A glutamine juts from one helix of the HPt domain-containing protein of an unclassified Sulfurovum, with a histidine two turns away and a patch of greasy side chains alongside. This was the site for a nanobody, mutated trial by trial. Every structure and binding effect here came from computation, not experiment.

The target, possibly one domain of a longer protein: MQKLIDETEAKAYVFLKEFGFEEDEIVPIVAKGKRDLETTLKNLEQMLSRPEAYSHDQADSILHALKGLLAQMGNKEKAEETEALREHPDRQKMLAWLERSRL

The starting nanobody: EVQLVESGGGLVQAGGSLRLSCAASGRTHDLYGLGWFRQAPGKERTFVARIFWYTDLAYYADSVKGRFTISRDNAKNTVYLQMNSLKPEDTAIYYCAADGEGWPLHPFEYWGQGTQVTVSS

The predicted pose of the binder on its target:
Amino acid sequence: MQKLIDETEAKAYVFLKEFGFEEDEIVPIVAKGKRDLETTLKNLEQMLSRPEAYSHDQADSILHALKGLLAQMGNKEKAEETEALREHPDRQKMLAWLERSRL
Amino acid sequence: EVQLVESGGGLVQAGGSLRLSCAASGRTHDLYGLGWFRQAPGKERTFVARIFWYTDLAYYADSVKGRFTISRDNAKNTVYLQMNSLKPEDTAIYYCAADGEGWPLHPFEYWGQGTQVTVSS
Repeated sequence: MQKLIDETEAKAYVFLKEFGFEEDEIVPIVAKGKRDLETTLKNLEQMLSRPEAYSHDQADSILHALKGLLAQMGNKEKAEETEALREHPDRQKMLAWLERSRL
Repeated sequence: EVQLVESGGGLVQAGGSLRLSCAASGRTHDLYGLGWFRQAPGKERTFVARIFWYTDLAYYADSVKGRFTISRDNAKNTVYLQMNSLKPEDTAIYYCAADGEGWPLHPFEYWGQGTQVTVSS
């Protein structure tokens, strides 16, 4: 989780500068986006932690939010990976993805 | 499916203000953002402003920057366009558009019917 969060934070600074945002605009946007990403990843982890707690619809909603956050913060590759998880939903594949995001 | 309904259009004197609303209904949790376009008589439809759901990033066309403000009410899935310092050149049909599941590859999948804004000199 932290590797993905740090990567996305770094990409967001570059990404928003390219769209012409000023530094004082970028700082609060990235801070909010980082917090929301942390919360959303934690929610995914909790959803996946136990097979009996898994809900396809809830997992899809969390992945929808992850795609939005990642893409809107400039992490296109990770956003595409989350979309791929939504197209062929599988709890074990989602767990594997989440584990790779820690490393 | 998502339905978009615009309101708040009308006739206003140059220099005046209007506030447009776009209410989204249906499968609104599938949206990534909303925006506004406009089409003046005899011209192509052009981008005005957009706001993204997850980052709250707002983008504006150069022609409206500093005069128009896009904002949203998350509780009601409603987006507003505050239009200040209106000019006759702002006269157009204003359309709300939404980013659905096709975003980012196929943006602005859903469209409203439009609301007329007329700015008299």

Numbering runs sequentially along each chain, with no antibody scheme. At the start, the binder's Tyr32, Phe52, Tyr54, Thr55 and Trp103 surrounded that glutamine, the target's Gln72.

The first trial put valine in place of Phe52 and serine in place of Thr55, likely making a far looser binder. Both original residues had rested against the target's Gln72, and Thr55 had hydrogen-bonded to it. The smaller pair may have left it poorly supported, but the variant could not be placed reliably.

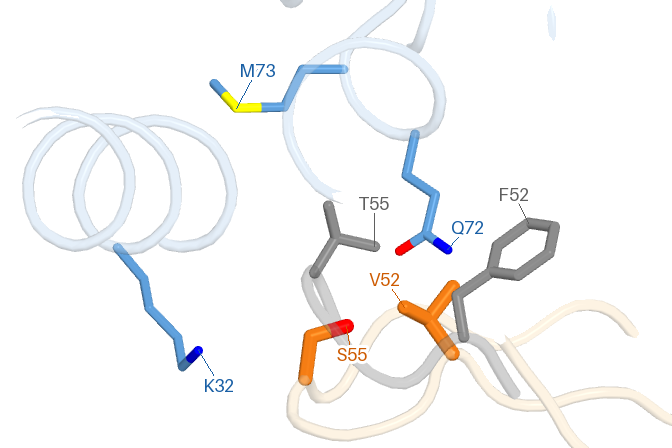
Val52 and Ser55 overlaid on the earlier pose near target Gln72, with old side chains gray, new ones orange and target residues blue. In every panel, a dashed line is a polar contact in that particular model; only those that persist from model to model count as bonds in the text.

Following valine in place of Leu31, phenylalanine in place of Tyr59 and phenylalanine in place of Trp103, predicted binding was about unchanged. Phe59 still lay against the target's Phe19 and Phe21, and Phe103 against its Ala71 and Gln72, suggesting that plain rings could serve. Position 31 stayed peripheral. The starting design was kept.

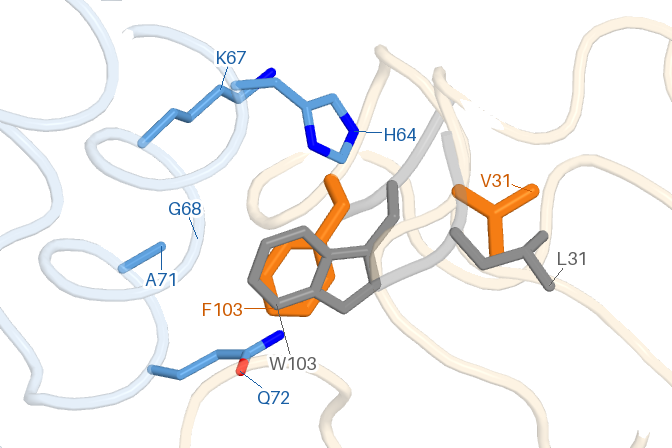
Phe103 and Val31, with target His64, Lys67, Ala71 and Gln72.

Leucine in place of Tyr59 with aspartate in place of Glu101 was a predicted gain for binding. Leucine covered the same two target phenylalanines, so that patch apparently needed no aromatic partner. The shorter acid kept the salt bridge to target Arg86 and added a backbone hydrogen bond to target Lys67. Although a few polar contacts disappeared elsewhere, this became the best design so far.

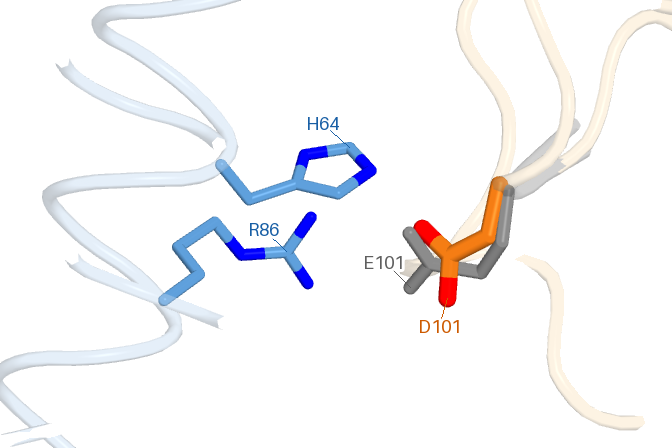
Asp101 beside target His64 and Arg86.

With glutamate in place of Asp56, tryptophan in place of Leu57 and proline in place of Gly102, the modelled grip loosened. Trp57 spread over more of the target's greasy patch, and Pro102 pressed against the helix carrying Gln72. However, the binder's Asp101 lost its bonds to target Lys67 and Arg86, perhaps because proline constrained the loop. The set was dropped.

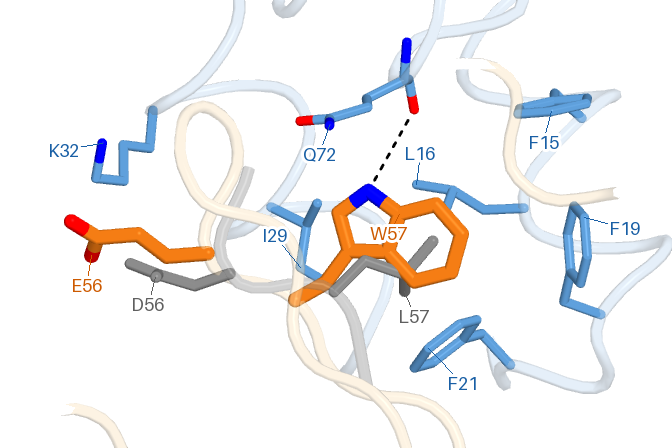
Trp57 and Glu56, with target Phe15, Leu16, Phe19, Phe21, Ile29 and Lys32.

Next came arginine in place of His29, glutamate in place of Asp56 and tryptophan in place of Leu57, and the predicted effect on affinity was beneficial. The longer Glu56 reached a salt bridge with target Lys32. Trp57 packed against target Phe15, Leu16, Ile29, Gln72 and Met73, a broad, mostly nonpolar surface suited to a large ring. Arg29 made a backbone hydrogen bond to target His64. All three were carried forward, their individual shares unknown.

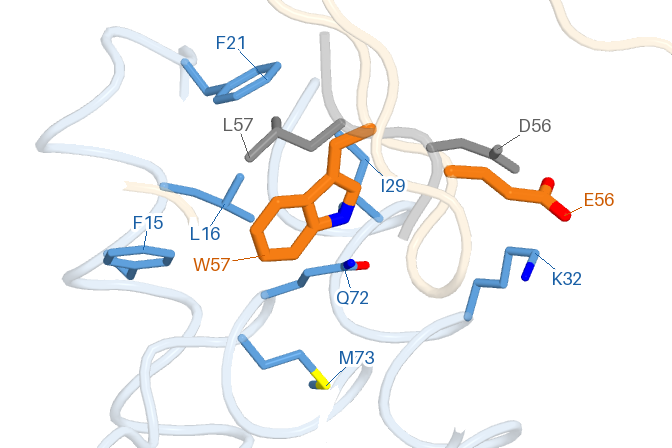
Trp57 and Glu56 among target Phe15, Leu16, Ile29, Lys32 and Met73.

The variant with glutamate in place of Tyr32, aspartate in place of Tyr54 and glycine in place of Pro104 was expected to bind much worse. The two tyrosines had covered the target helix around Gly68 and hydrogen-bonded to its His64, while Pro104 had touched its Phe15, Ala71 and Gln72. No dependable pose emerged, plausibly because two acids and a glycine could not replace so much packing.

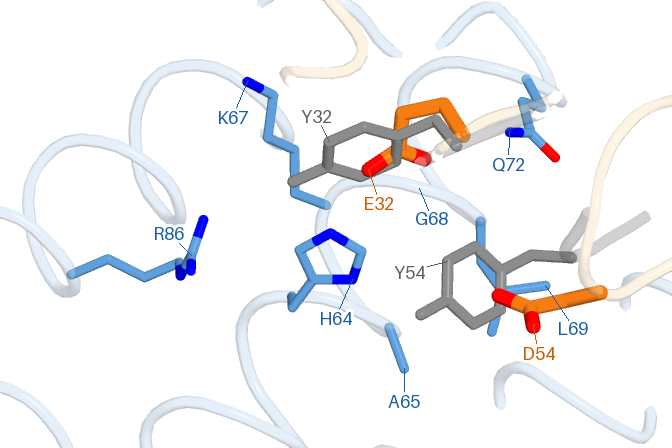
Asp54 and Glu32 overlaid on the earlier pose, near target His64, Gly68 and Gln72.

Histidine in place of Tyr54 with tyrosine in place of Leu59 likely weakened binding greatly. His54 still lay over target Ala65, Gly68 and Leu69, but lost the packing and hydrogen bond with target His64. Tyr59 had the same partners as leucine, so suspicion fell mainly on the shorter ring at 54.

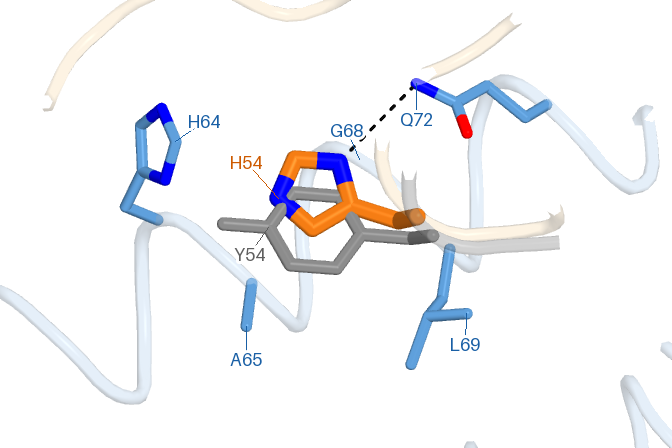
His54 alongside target His64, Ala65, Gly68, Leu69 and Gln72.

Following proline in place of Gly102 alone, the complex showed severely impaired binding in the prediction. Glycine had only brushed the target, whereas proline packed against its Lys67, Gly68, Ala71 and Gln72. Yet the neighbouring binder residues Asp101 and Trp103 both lost contacts with Lys67. The loop probably needed glycine's flexibility or small size, which would also explain the earlier setback with this proline.

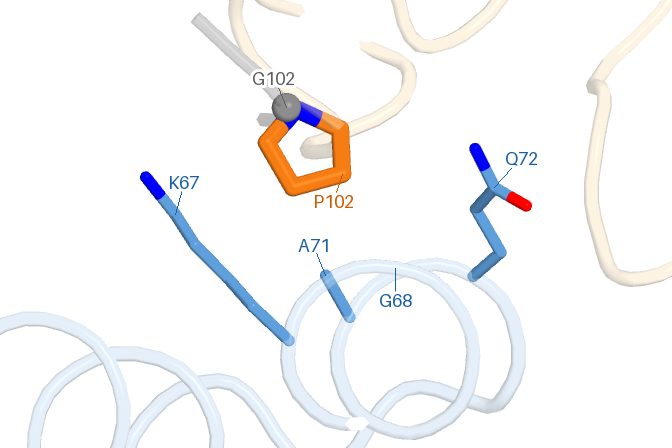
Pro102 against target Lys67, Gly68, Ala71 and Gln72.

Leucine in place of Arg29, phenylalanine in place of Tyr32 and tyrosine in place of Pro104 amounted to a large predicted loss. The binder shifted on the target. Leu29 kept the backbone bond to target His64, but Phe32, lacking a hydroxyl, gave up the hydrogen bonds to target His64 and Arg86. Tyr104 left proline's spot for target Lys76. Either ring change could have driven the shift.

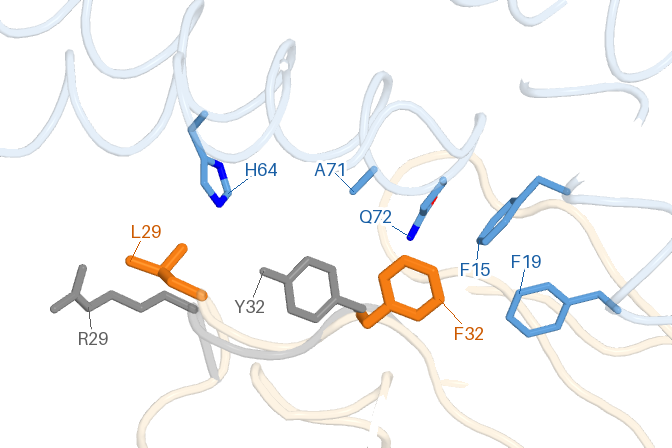
Phe32 and Leu29 near target His64, Ala71 and Gln72, with the old binder overlaid on the new pose.

With tryptophan in place of Tyr32, asparagine in place of Leu59 and glutamate in place of Asp101, the computed grip loosened sharply. There was no trustworthy pose to inspect. Tryptophan may have been too bulky for tyrosine's place over target Gly68, and polar asparagine was an unlikely partner for the target's Phe19 and Phe21.

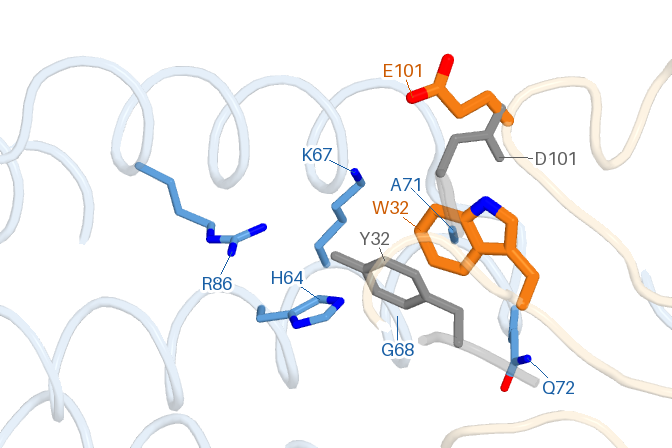
Trp32 and Glu101, with target His64, Lys67, Gly68 and Arg86.

For glutamate in place of Asp30, asparagine in place of Leu31 and leucine in place of Phe52, the expected effect on affinity was strongly detrimental. Asp30 had made a backbone hydrogen bond to target His64, and Leu31 had hardly touched it. With no convincing pose the cause stayed unclear, though this variant, like the first, removed Phe52's ring from target Gln72.

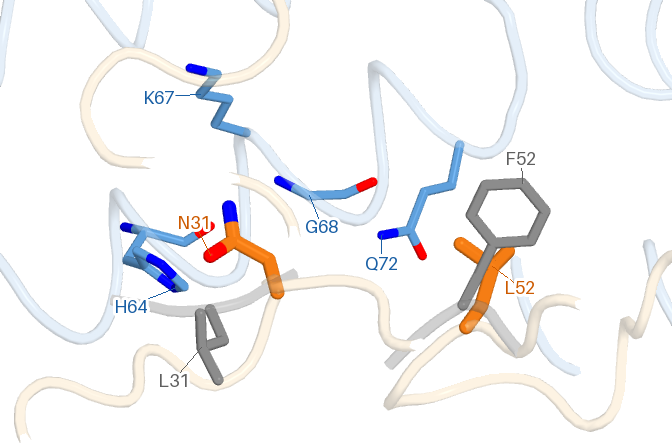
Leu52 and Asn31 overlaid on the earlier pose, with target His64 and Gln72.

The variant with isoleucine in place of Pro104 was predicted to bind worse. Isoleucine kept contact with target Phe15 and reached Phe19, but left Ala71 and Gln72. Next door, the binder's Trp103 lost its packing on target Lys67, Ala79 and Glu80, suggesting that proline's rigid ring had helped position it.

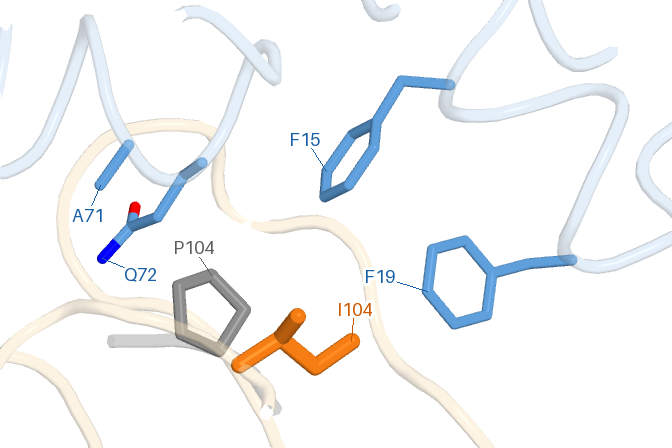
Ile104 with target Phe15, Phe19, Ala71 and Gln72.

Valine in place of Trp53 likely made the binder tighter. Tryptophan had merely grazed target Gln72, valine made no lasting contact, and the binder's Arg29 lost its bond to target His64. The contacts did not explain the improvement, but Val53 joined the best design so far.

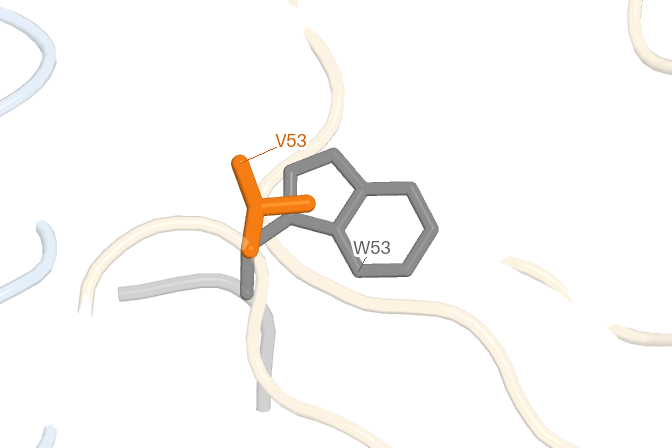
Val53, with no target residue close enough to draw.

Following lysine in place of Trp57 and glycine in place of Trp103, modelled binding was badly impaired. Trp57 had covered the target's patch around Leu16, Phe21 and Ile29, while Trp103 had lain across its Lys67, Ala71, Lys76, Ala79 and Glu80. The variant had no credible pose, probably because it shed two broad rings and brought a charge to a greasy surface.

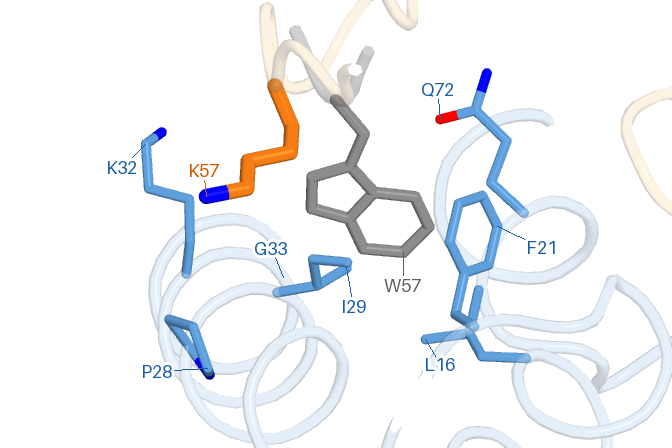
Lys57 near target Leu16, Phe21, Ile29 and Lys32.

Threonine in place of Arg29 with glutamate in place of Gly100 was a computed gain for binding. Position 29 only skimmed target His64 before and after, and position 100 had no consistent target contact in either form. An indirect effect of charge or loop shape was possible, though the contacts gave no answer. Both mutations were kept.

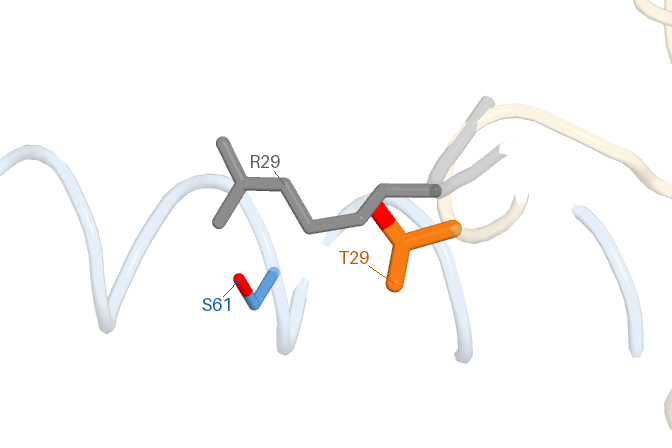
Thr29 near target Ser61.

With serine in place of Tyr54 and tyrosine in place of Thr55, the predicted grip loosened greatly. Of tyrosine's many target partners, Ser54 kept only Ala65. Tyr55 abandoned threonine's hydrogen bonds to target Gln72 and lay against Asp36 and Leu69 instead, while the binder's Glu56 lost its salt bridge. Moving the ring along by one position apparently could not replace it.

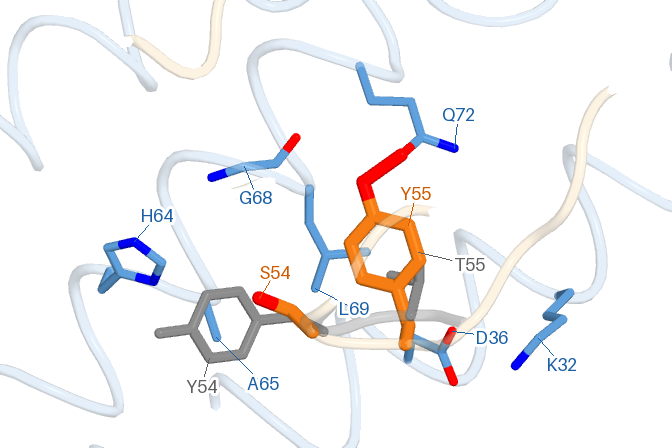
Ser54 and Tyr55 with target Asp36, Ala65, Leu69 and Gln72, the old binder overlaid on the new pose.

For methionine in place of Tyr54 and glutamate in place of Thr55, the expected effect on affinity was heavily detrimental. Methionine retained some packing but none of tyrosine's hydrogen bonds. Glu55 took over the salt bridge to target Lys32 from the binder's Glu56, at the price of sitting near the like charge of target Asp36 and losing threonine's bonds to Gln72.

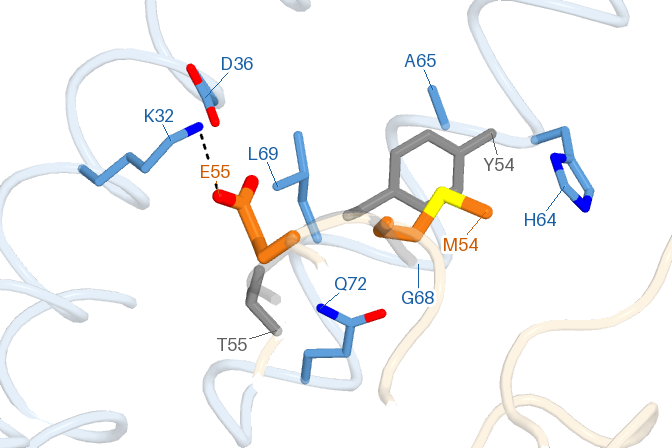
Met54 and Glu55 with target Lys32, Asp36, Gly68 and Gln72.

The best design overall therefore carried Thr29, Val53, Glu56, Trp57, Leu59, Glu100 and Asp101. It had a confidently modelled interface and was predicted to bind far better than the start.

Its sequence: EVQLVESGGGLVQAGGSLRLSCAASGRTTDLYGLGWFRQAPGKERTFVARIFVYTEWALYADSVKGRFTISRDNAKNTVYLQMNSLKPEDTAIYYCAADEDGWPLHPFEYWGQGTQVTVSS

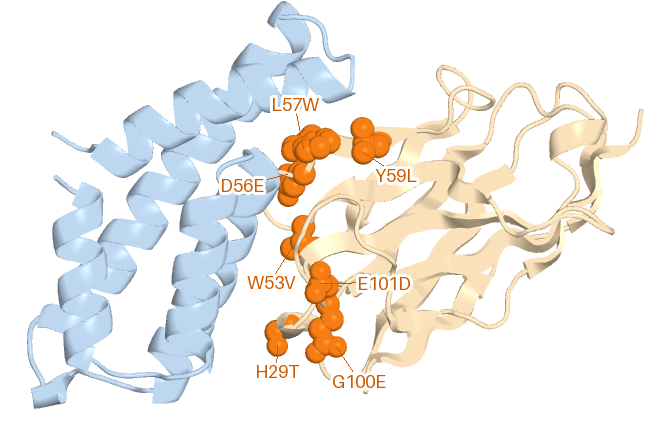
The whole final complex, with the target pale blue, the binder pale orange and the side chains that differ from the start as orange spheres.

The predictions favored a binder that covered the target helix from His64 to Gln72 with tyrosines at 32 and 54, whose rings could lie over the target's tiny Gly68. They also favored Phe52 and a small hydrogen-bonding Thr55 against Gln72. Every variant that altered one of these four fared much worse, though none was changed alone. On the target's greasy patch, the preferred combination was a broad Trp57 and a nonpolar Leu59, with Glu56 reaching to target Lys32 at the edge. In the binder's third loop, the predictions favored Asp101 with its backbone bond to target Lys67, glycine at 102, an aromatic at 103 and proline at 104.

The clearest things to avoid were proline at 102 and isoleucine at 104. Polar side chains on the greasy patch and an acid beside target Asp36 also looked unpromising. Extra contacts did not guarantee better predicted binding, and positions that hardly met the target, such as 53, were still worth exploring.